Designing a minibinder against a Streptomyces monooxygenase

The target is an antibiotic biosynthesis monooxygenase from an unclassified Streptomyces, possibly a single domain of the protein. The binding site spans helices, strands and loops, and the binder is a helical miniprotein of 64 residues.

Target sequence: MAIVNRFTVKEDTRLFEREFLQHAGWFGSQASIDFMATFQATKRPEVYLHFGFWQTLAAFLEAVHDETYLRRAERLGRMMDTHADQAVSVRRVLGEKSCDLTTSTAVFITHFQVSGNCREFERNLYERCDVFAEHAGWCGTQVLRSIISPRSYINLEWAHASGRLKRAHHDARYSQLSSMLAEAADVVIEEARCVASQSGDRTLIAPPKPSREAVSPSGRHPVQ

Starting binder: SPDGRVRTKKEVIHLAAELILELQRRGYELNAPVFEVVQKVIAENPRKSKEVILEKILKILRAM

Predicted complex (target, then binder):
């Protein structure tokens, strides 16, 4: 089960990241969480997206009723507005090192609100995932479906570097499938950097701002 | 619910999550039809137990 949180930081993102990284270090040490990652939207640096992958709903509920979690969450909650969702992974295409995130890892997070046929939408999205996985430098792609709003889907795509993502996104088959998805759904794309991740015993806490330059603030949505 | 009362919104969300994860554990592909069946059967049986709702879901999915 995936817990998806969108954070909008009210004031100081540096203070939020410091406090959040302490919370992420503790939370990622929970034996019942398989994987977690936190991303910062590069075009909206006040926005963070957290994905926690839990074995069971009961394990998640136990962790969030813990007194240490509650104290840290309350402190963080004063710094941000949050929107939470509960989702399931409905498609996973994972490379051997897909959980080995680094500061060079480039991430695309695509939100879909389906108005058309969900069965046809899913076929096209899953085919697009397979096309992405054919490109050199890919690391993984995953599709989440909201339990709360089942016409809502999230596609995570990540690769070694942003140039690898962009090359995959310019593939003619990928572009054709993306156009078909946009006919069936409202699409919002967020390019992001990894701020923190945890997989088993491995922890990544990214330093502020990687060496890559930010995409120019043109007011446009990302590369699609 | 076990005591026959109508579920709250929060309880419905948690019940849906538990049933979807149970179906995945049993080897069902989590696709649009499965989600639709789970939502429909929960809505039609607001006072029934998780176990009764699961059996109703399984009957529908086996017949598909």
């Amino acid at each position: 089960m995936a817990i998806v949180n969108r954070f909008t930081v009210k004031e100081d993102t540096r203070l939020f990241e410091r406090e959040f990284l302490q919370h992420a270090g503790w939370f990622g040490s929970q034996a019942s969480i398989d994987f977690m990652a936190t991303f910062q939207a590069t075009k909206r640096p006040e926005v963070y997206l957290h994905f926690g992958f839990w074995q069971t709903l009961a394990a998640f509920l136990e962790a969030v009723h813990d007194e240490t979690y509650l104290r840290r969450a309350e402190r963080l909650g004063r710094m941000m507005d949050t929107h939470a969702d509960q989702a399931v992974s409905v498609r996973r295409v994972l490379g051997e090192k897909s959980c080995d995130l680094t500061t060079s890892t480039a991430v695309f997070i695509t939100h879909f609100q389906v108005s058309g046929n969900c069965r046809e939408f899913e076929r096209n999205l899953y085919e697009r995932c397979d096309v992405f996985a054919e490109h050199a430098g890919w690391c993984g792609t995953q599709v989440l479906r909201s339990i709360i709003s089942p016409r809502s889907y999230i596609n995570l795509e990540w690769a070694h570097a942003s140039g690898r993502l962009k090359r995959a996104h310019h593939d003619a088959r990928y572009s054709q499938l993306s156009s078909m998805l946009a006919e069936a759904a409202d699409v919002v794309i967020e390019e992001a950097r990894c701020v923190a991740s945890q997989s088993g015993d491995r922890t990544l806490i990214a330093p502020p701002k990687p060496s890559r330059e930010a995409v120019s603030p043109s007011g446009r949505h990302p590369v699609q | 619910s076990p005591d026959g009362r109508v579920r709250t919104k929060k309880e419905v969300i948690h019940l849906a999550a538990e049933l979807i994860l149970e179906l995945q554990r049993r080897g069902y592909e989590l696709n649009a039809p499965v989600f639709e069946v789970v939502q429909k059967v929960i809505a039609e049986n607001p006072r029934k137990s998780k176990e009764v709702i699961l059996e109703k879901i399984l009957k529908i999915l086996r017949a598909m």

All structures and binding effects here are computed, not measured. At the start, the binder's first helix lies against target Met1, Leu57, Leu61, Val88, Ile147 and Ile148. The following loop also reaches target Val88, and the second helix meets target Val88, Val90, Cys118, Arg119, Glu122, Arg145 and Pro150. Every change is made in the binder, and each mutant is compared with the reference, the best design so far.

Does Phe35Ile make a better binder than the starting design? No, it is predicted to be a poorer one. Phe35, in the binder's second helix, rests against target Val88, Val90 and Arg145, while the mutant cannot be placed reliably on the target. A shorter, branched side chain probably covers this surface less well than a flat ring.

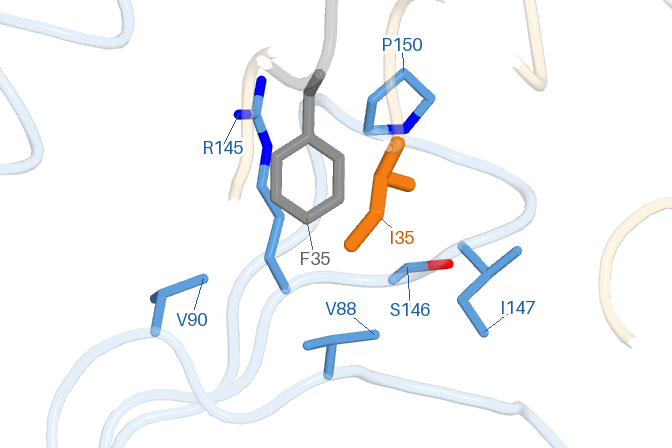
Phe35Ile near target Val88, Val90 and Arg145, with the old side chain in gray, the new one in orange and target residues in blue. Here and below, any dashes link polar atoms that lie close in one sampled model; only those that persist from model to model count as bonds in the text.

How does Leu30Asp compare with the reference? It probably underperforms. Binder Leu30 reaches from the loop to target Val88, and with aspartate the binding position becomes uncertain. Putting a charge against a nonpolar side chain is a likely cost.

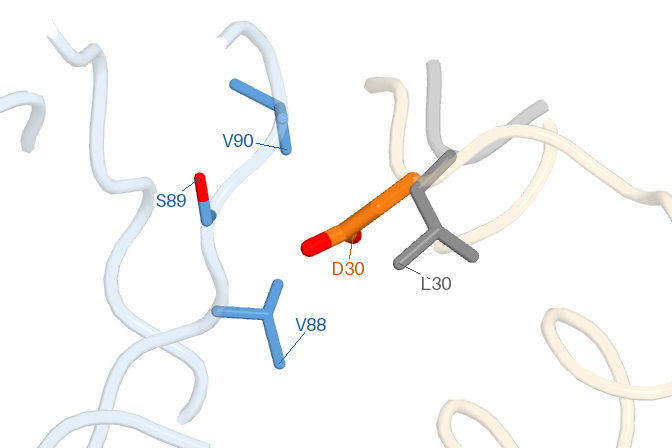
Leu30Asp, laid onto the earlier pose, near target Val88, Ser89 and Val90.

How is binding affected by Leu30Phe? Negatively, according to the prediction. Phenylalanine is as nonpolar as the leucine that touches target Val88, yet it too gives no dependable arrangement. Taken with the aspartate result, this suggests that shape matters here as well as hydrophobicity.

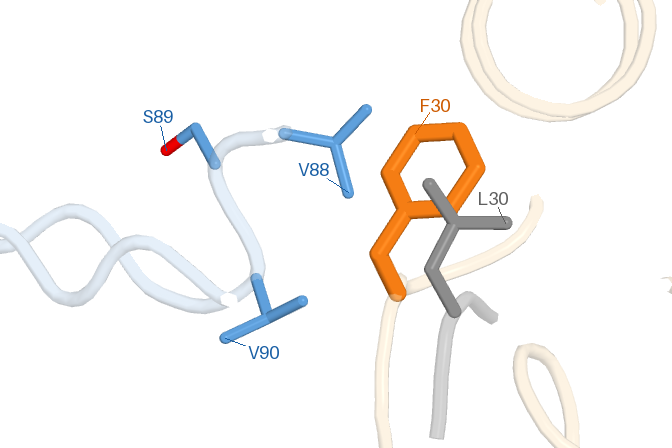
Leu30Phe near target Val88, Ser89 and Val90.

Is the Glu18Leu mutant a better binder? No, it is computed to be weaker. Glu18, in the binder's first helix, only brushes target Leu57. Leucine might seem a natural partner for that residue, but the modelled complex becomes unreliable, and so faint a contact does not explain why.

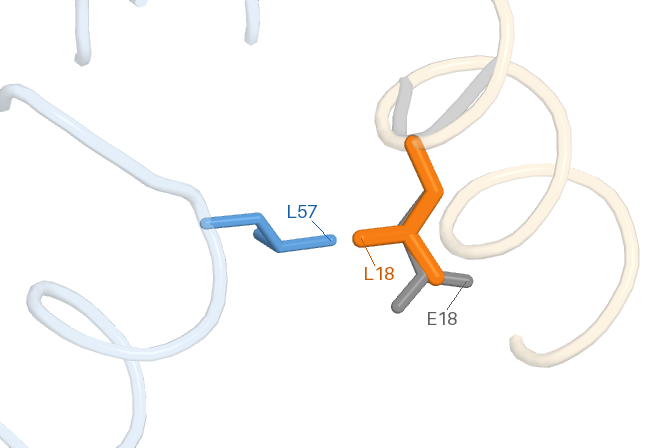
Glu18Leu, laid onto the earlier pose, near target Leu57.

How does Ala16Phe/Val52Thr measure up? It is predicted to outperform the reference by a wide margin, and replaces it. In the binder's first helix, Ala16 hardly reaches target Ile147, whereas Phe16 lies against both Ile147 and Pro150. Binder Leu21 gains target Leu57, and Phe35 takes over from Gln39 against target Pro150. Position 52, in the third helix, makes no lasting contact either way. The ring covering a nonpolar patch is the likelier cause, though the changes are not tested separately.

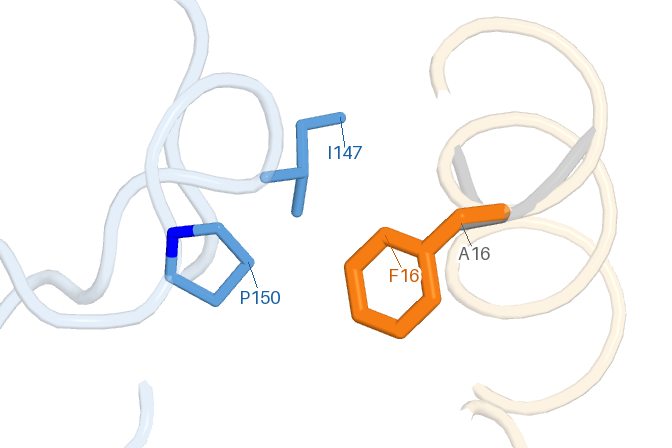
Ala16Phe near target Ile147 and Pro150, with the old binder laid onto the new pose.

What does Leu21Phe/Pro33Leu do to binding? The prediction is a large loss. At binder position 21, the ring keeps target Met1 and Ile147 but trades Leu57 for Val88. Pro33, early in the second helix, sits against target Arg119, which Leu33 only grazes. Binder Phe16 also loses target Pro150. Either larger side chain could be disturbing the fit.

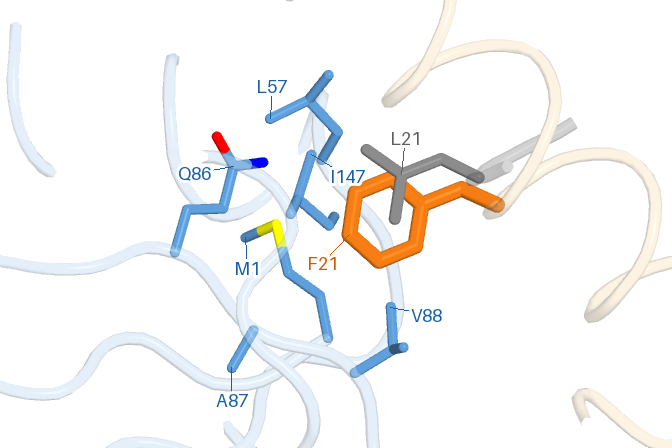
Leu21Phe near target Met1, Leu57, Val88 and Ile147.

Is Ala17Gln/Glu36Gln an improvement? No, predicted binding is far poorer. In the reference, binder Ala17 touches target Ile147 and binder Glu36 forms a salt bridge with target Arg119. The mutant has no trustworthy placement. Crowding at 17 or the loss of charge at 36 could be responsible.

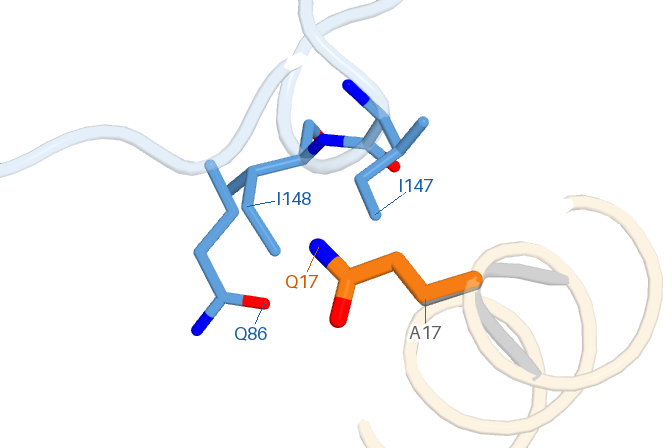
Ala17Gln, laid onto the earlier pose, near target Gln86, Ile147 and Ile148.

How does Asn31Ser/Val41Ala fare against the reference? It probably underperforms. Binder loop position 31 skims target Glu122 and Arg145 before and after, and position 41, in the second helix, has no regular contact. The interface offers no explanation for the loss.

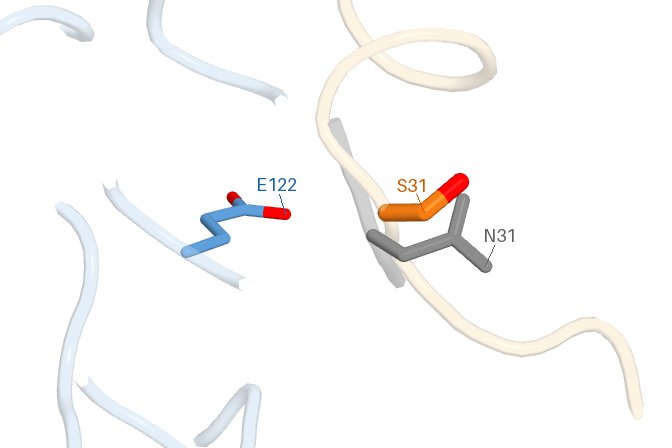
Asn31Ser near target Glu122.

How is binding affected by His14Asp/Leu54Phe? Positively, in the computation, and this mutant becomes the reference. Binder His14 touches target Leu57 and Leu61 in the starting design, but by now has no consistent contact, and Asp14 has none either. Position 54, in the third helix, likewise stays clear of the target. The contacts do not account for the gain.

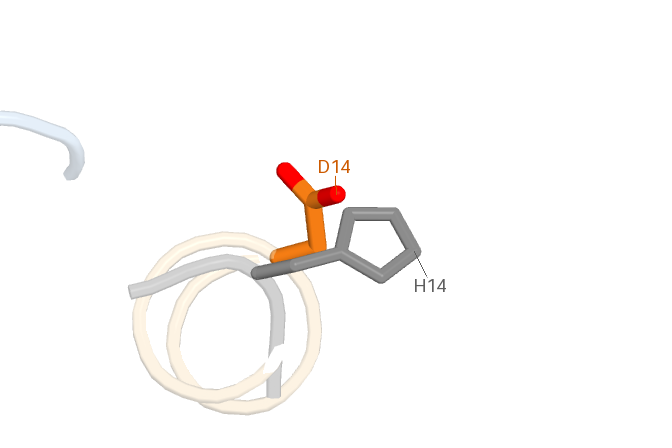
His14Asp, with no target residue close enough to be drawn.

Does Gln39Glu give a better binder? Yes, it is predicted to, and the change is kept. Gln39, in the binder's second helix, only just reaches target Pro150, and Glu39 holds no contact at all. Added negative charge may suit a site containing target Arg119 and Arg145, but no new salt bridge appears to support that idea.

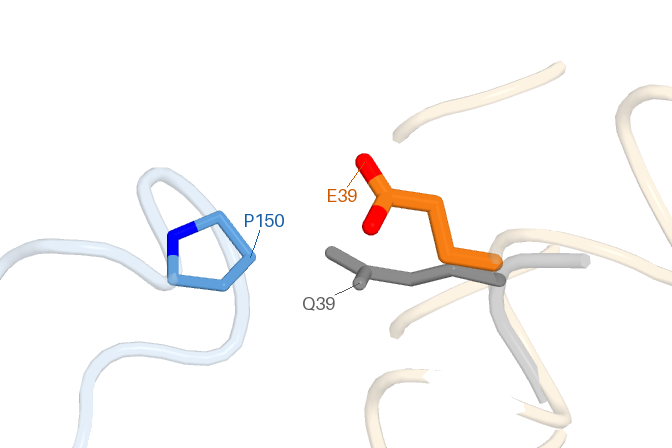
Gln39Glu near target Pro150.

How does Phe16Tyr/Glu36Asp compare with the reference? It is expected to fall far short. Binder Phe16 covers target Ile147 and Pro150, and Glu36 both leans on and pairs with target Arg119, but the mutant's position is uncertain. Tyrosine brings a hydroxyl to a nonpolar patch, while aspartate keeps the charge with less reach. Either may contribute.

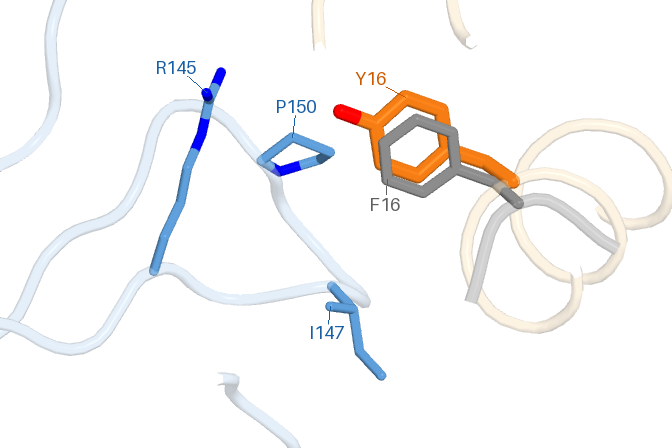
Phe16Tyr near target Arg145, Ile147 and Pro150.

What is the effect of Phe16Ile/Ala17Phe? It is strongly negative in the model. Binder Ile16 keeps target Ile147 but loses Pro150. Where Ala17 touches only target Ile147, Phe17 also spreads across Met1, Leu57, Gln86, Ala87 and Val88. Binder Phe35 regains target Val90, but Ile20 and Leu21 lose target Ile147, and Leu21 loses Leu57 too. The new ring may win its contacts by displacing its neighbors.

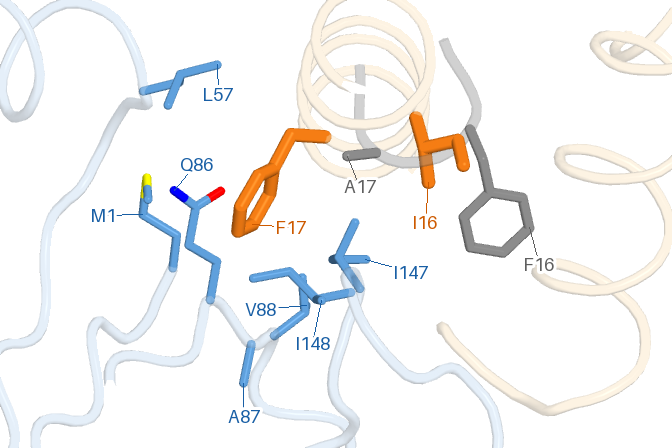
Phe16Ile/Ala17Phe near target Met1, Leu57, Gln86, Val88 and Ile147.

Is Phe16Tyr/Gln24Glu better than the reference? No, it is predicted to bind less well. Binder Tyr16 retains target Ile147 and Pro150. In the first helix, Gln24 grazes target Met1, Val88 and Ser89, while Glu24 hydrogen-bonds to the Met1 backbone and rests on Val88. Binder Phe35 loses target Pro150. The new bond may not repay the cost of partly burying a charge or a hydroxyl.

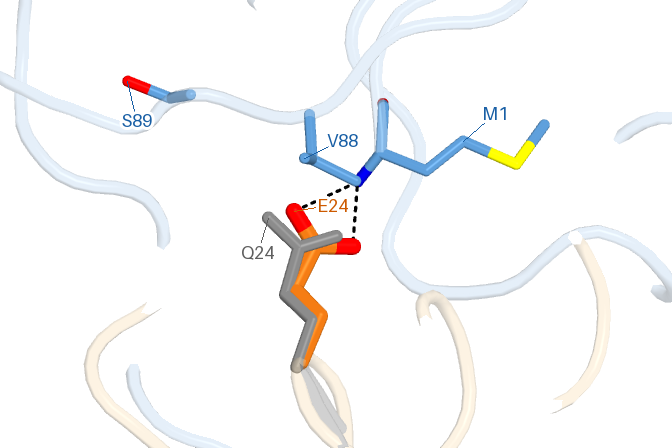
Gln24Glu near target Met1, Val88 and Ser89, with the old binder laid onto the new pose.

How does Phe16Leu/Ala17Val perform? It probably underperforms the reference by a lot. The original binder residues both touch target Ile147, with Phe16 also reaching Pro150, and the mutant yields no credible complex. Both replacements are nonpolar, so losing the ring at 16 or adding bulk at 17 is the likelier problem.

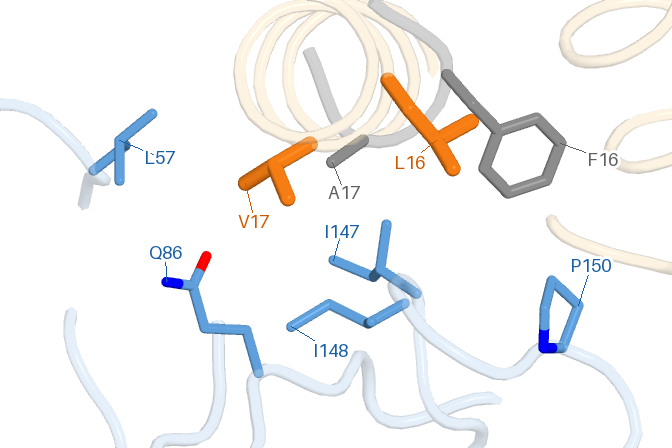
Phe16Leu/Ala17Val near target Gln86, Ile147, Ile148 and Pro150.

How is binding affected by Ile13Val/Phe16Leu? It drops sharply in the prediction. Ile13, in the binder's first helix, nestles against target Ile148, whereas Val13 only brushes Ile147 and Ile148. Binder Leu16 keeps target Pro150 but loses Ile147. These smaller side chains seem to leave the target's loop poorly covered.

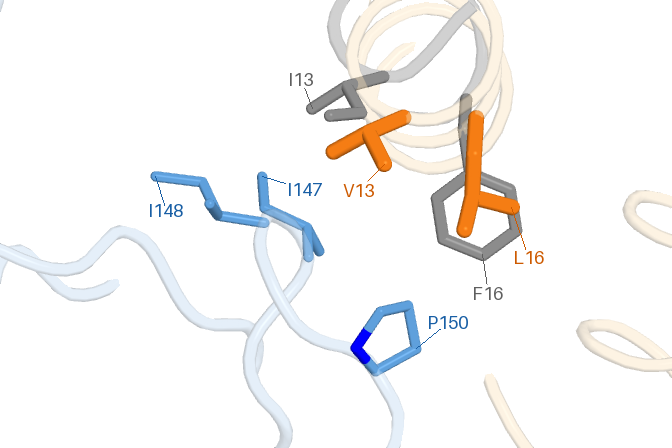
Ile13Val/Phe16Leu near target Ile147, Ile148 and Pro150.

Does Phe16Lys make a better binder? No, it is computed to be much poorer. Lys16 touches target Ile147 and hydrogen-bonds to its backbone, but gives up Pro150. Binder Asp14 gains target Leu57, and Gln24 bonds to the target Ser89 backbone. However, binder Ile20 and Leu21 lose target Ile147, and Leu21 also loses Leu57. This lone change suggests that hydrogen bonds do not make up for the nonpolar packing that the ring supports.

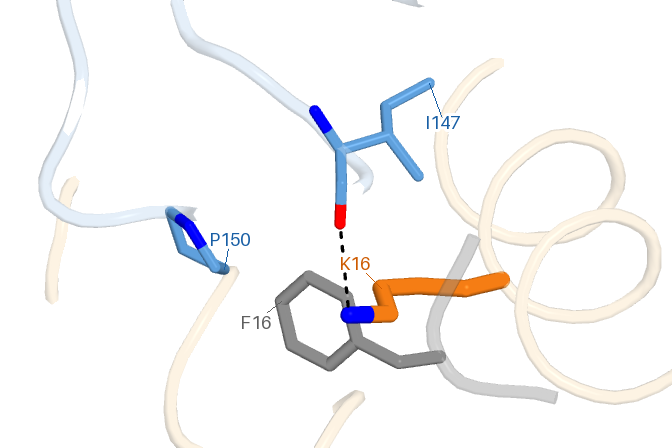
Phe16Lys near target Ile147 and Pro150.

How does Ile20Phe compare? It probably outperforms the reference, and is carried forward. Ile20, in the binder's first helix, sits against target Val88 and Ile147, which Phe20 touches only lightly, and the binder shifts. Binder Asp14 and Glu18 now meet target Leu57, and Leu21 moves from target Leu57 to Thr56. Binder Phe16 loses target Pro150, and Ala17 loses target Ile147. The benefit may come from the new seating, since the ring's own contacts do not explain it.

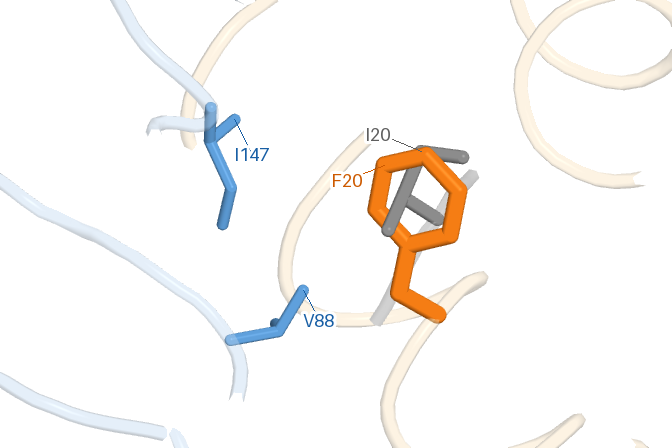
Ile20Phe near target Val88 and Ile147.

What does Phe35Tyr do to binding? It weakens it greatly, by prediction. Binder Phe35 lies against target Val88 and Arg145, and with tyrosine no reliable pose emerges. The only addition is a hydroxyl, which may lack room or a hydrogen-bond partner.

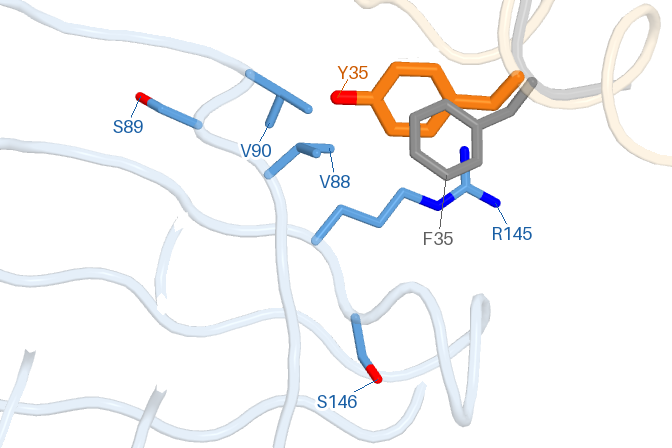
Phe35Tyr, laid onto the earlier pose, near target Val88, Val90 and Arg145.

The best design overall carries His14Asp/Ala16Phe/Ile20Phe/Gln39Glu/Val52Thr/Leu54Phe. It is predicted to bind far better than the starting design, with a confidently modelled interface.

Final binder: SPDGRVRTKKEVIDLFAELFLELQRRGYELNAPVFEVVEKVIAENPRKSKETIFEKILKILRAM

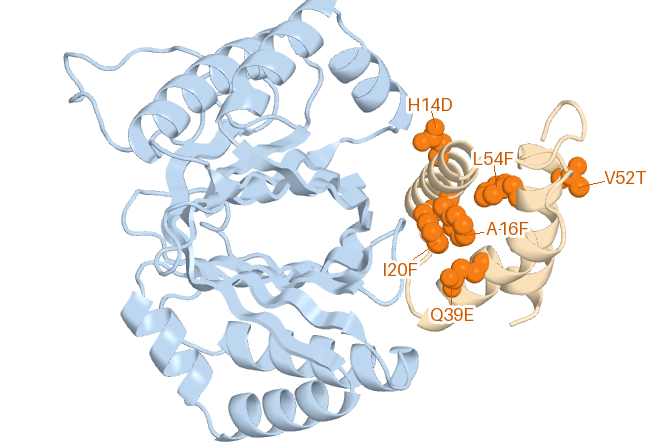
The whole final complex, with the target in pale blue, the binder in pale orange and side chains that differ from the start as orange spheres.

For this target, the predictions favor well-fitted nonpolar side chains around its Val88, Ile147 and Ile148. The binder does best with phenylalanine at 16 against target Ile147, phenylalanine at 35 against target Val88 and Arg145, and leucine at 30 against target Val88. Phenylalanine is also preferred to isoleucine at 20. The evidence for keeping binder Ile13 against target Ile148, Leu21 against target Met1 and Thr56, and a small alanine at 17 is less direct, because those positions are changed only in pairs.

Polar contacts complete the modelled interface. Binder Glu36 forms a salt bridge with target Arg119, beside Pro33 and Ala32, whose backbone hydrogen-bonds to target Glu122. Binder Gln24 bonds to the backbone of target Ser89. Glutamate is favored at binder positions 18 and 39, although the contacts do not show why.

The predictions argue against lysine at binder position 16, aspartate or phenylalanine at 30, and isoleucine or tyrosine at 35. Paired changes also caution against other replacements at 16, added bulk at 17, and shortening or neutralizing Glu36. An extra contact or hydrogen bond is not enough to favor a change, especially when it costs the packing around it.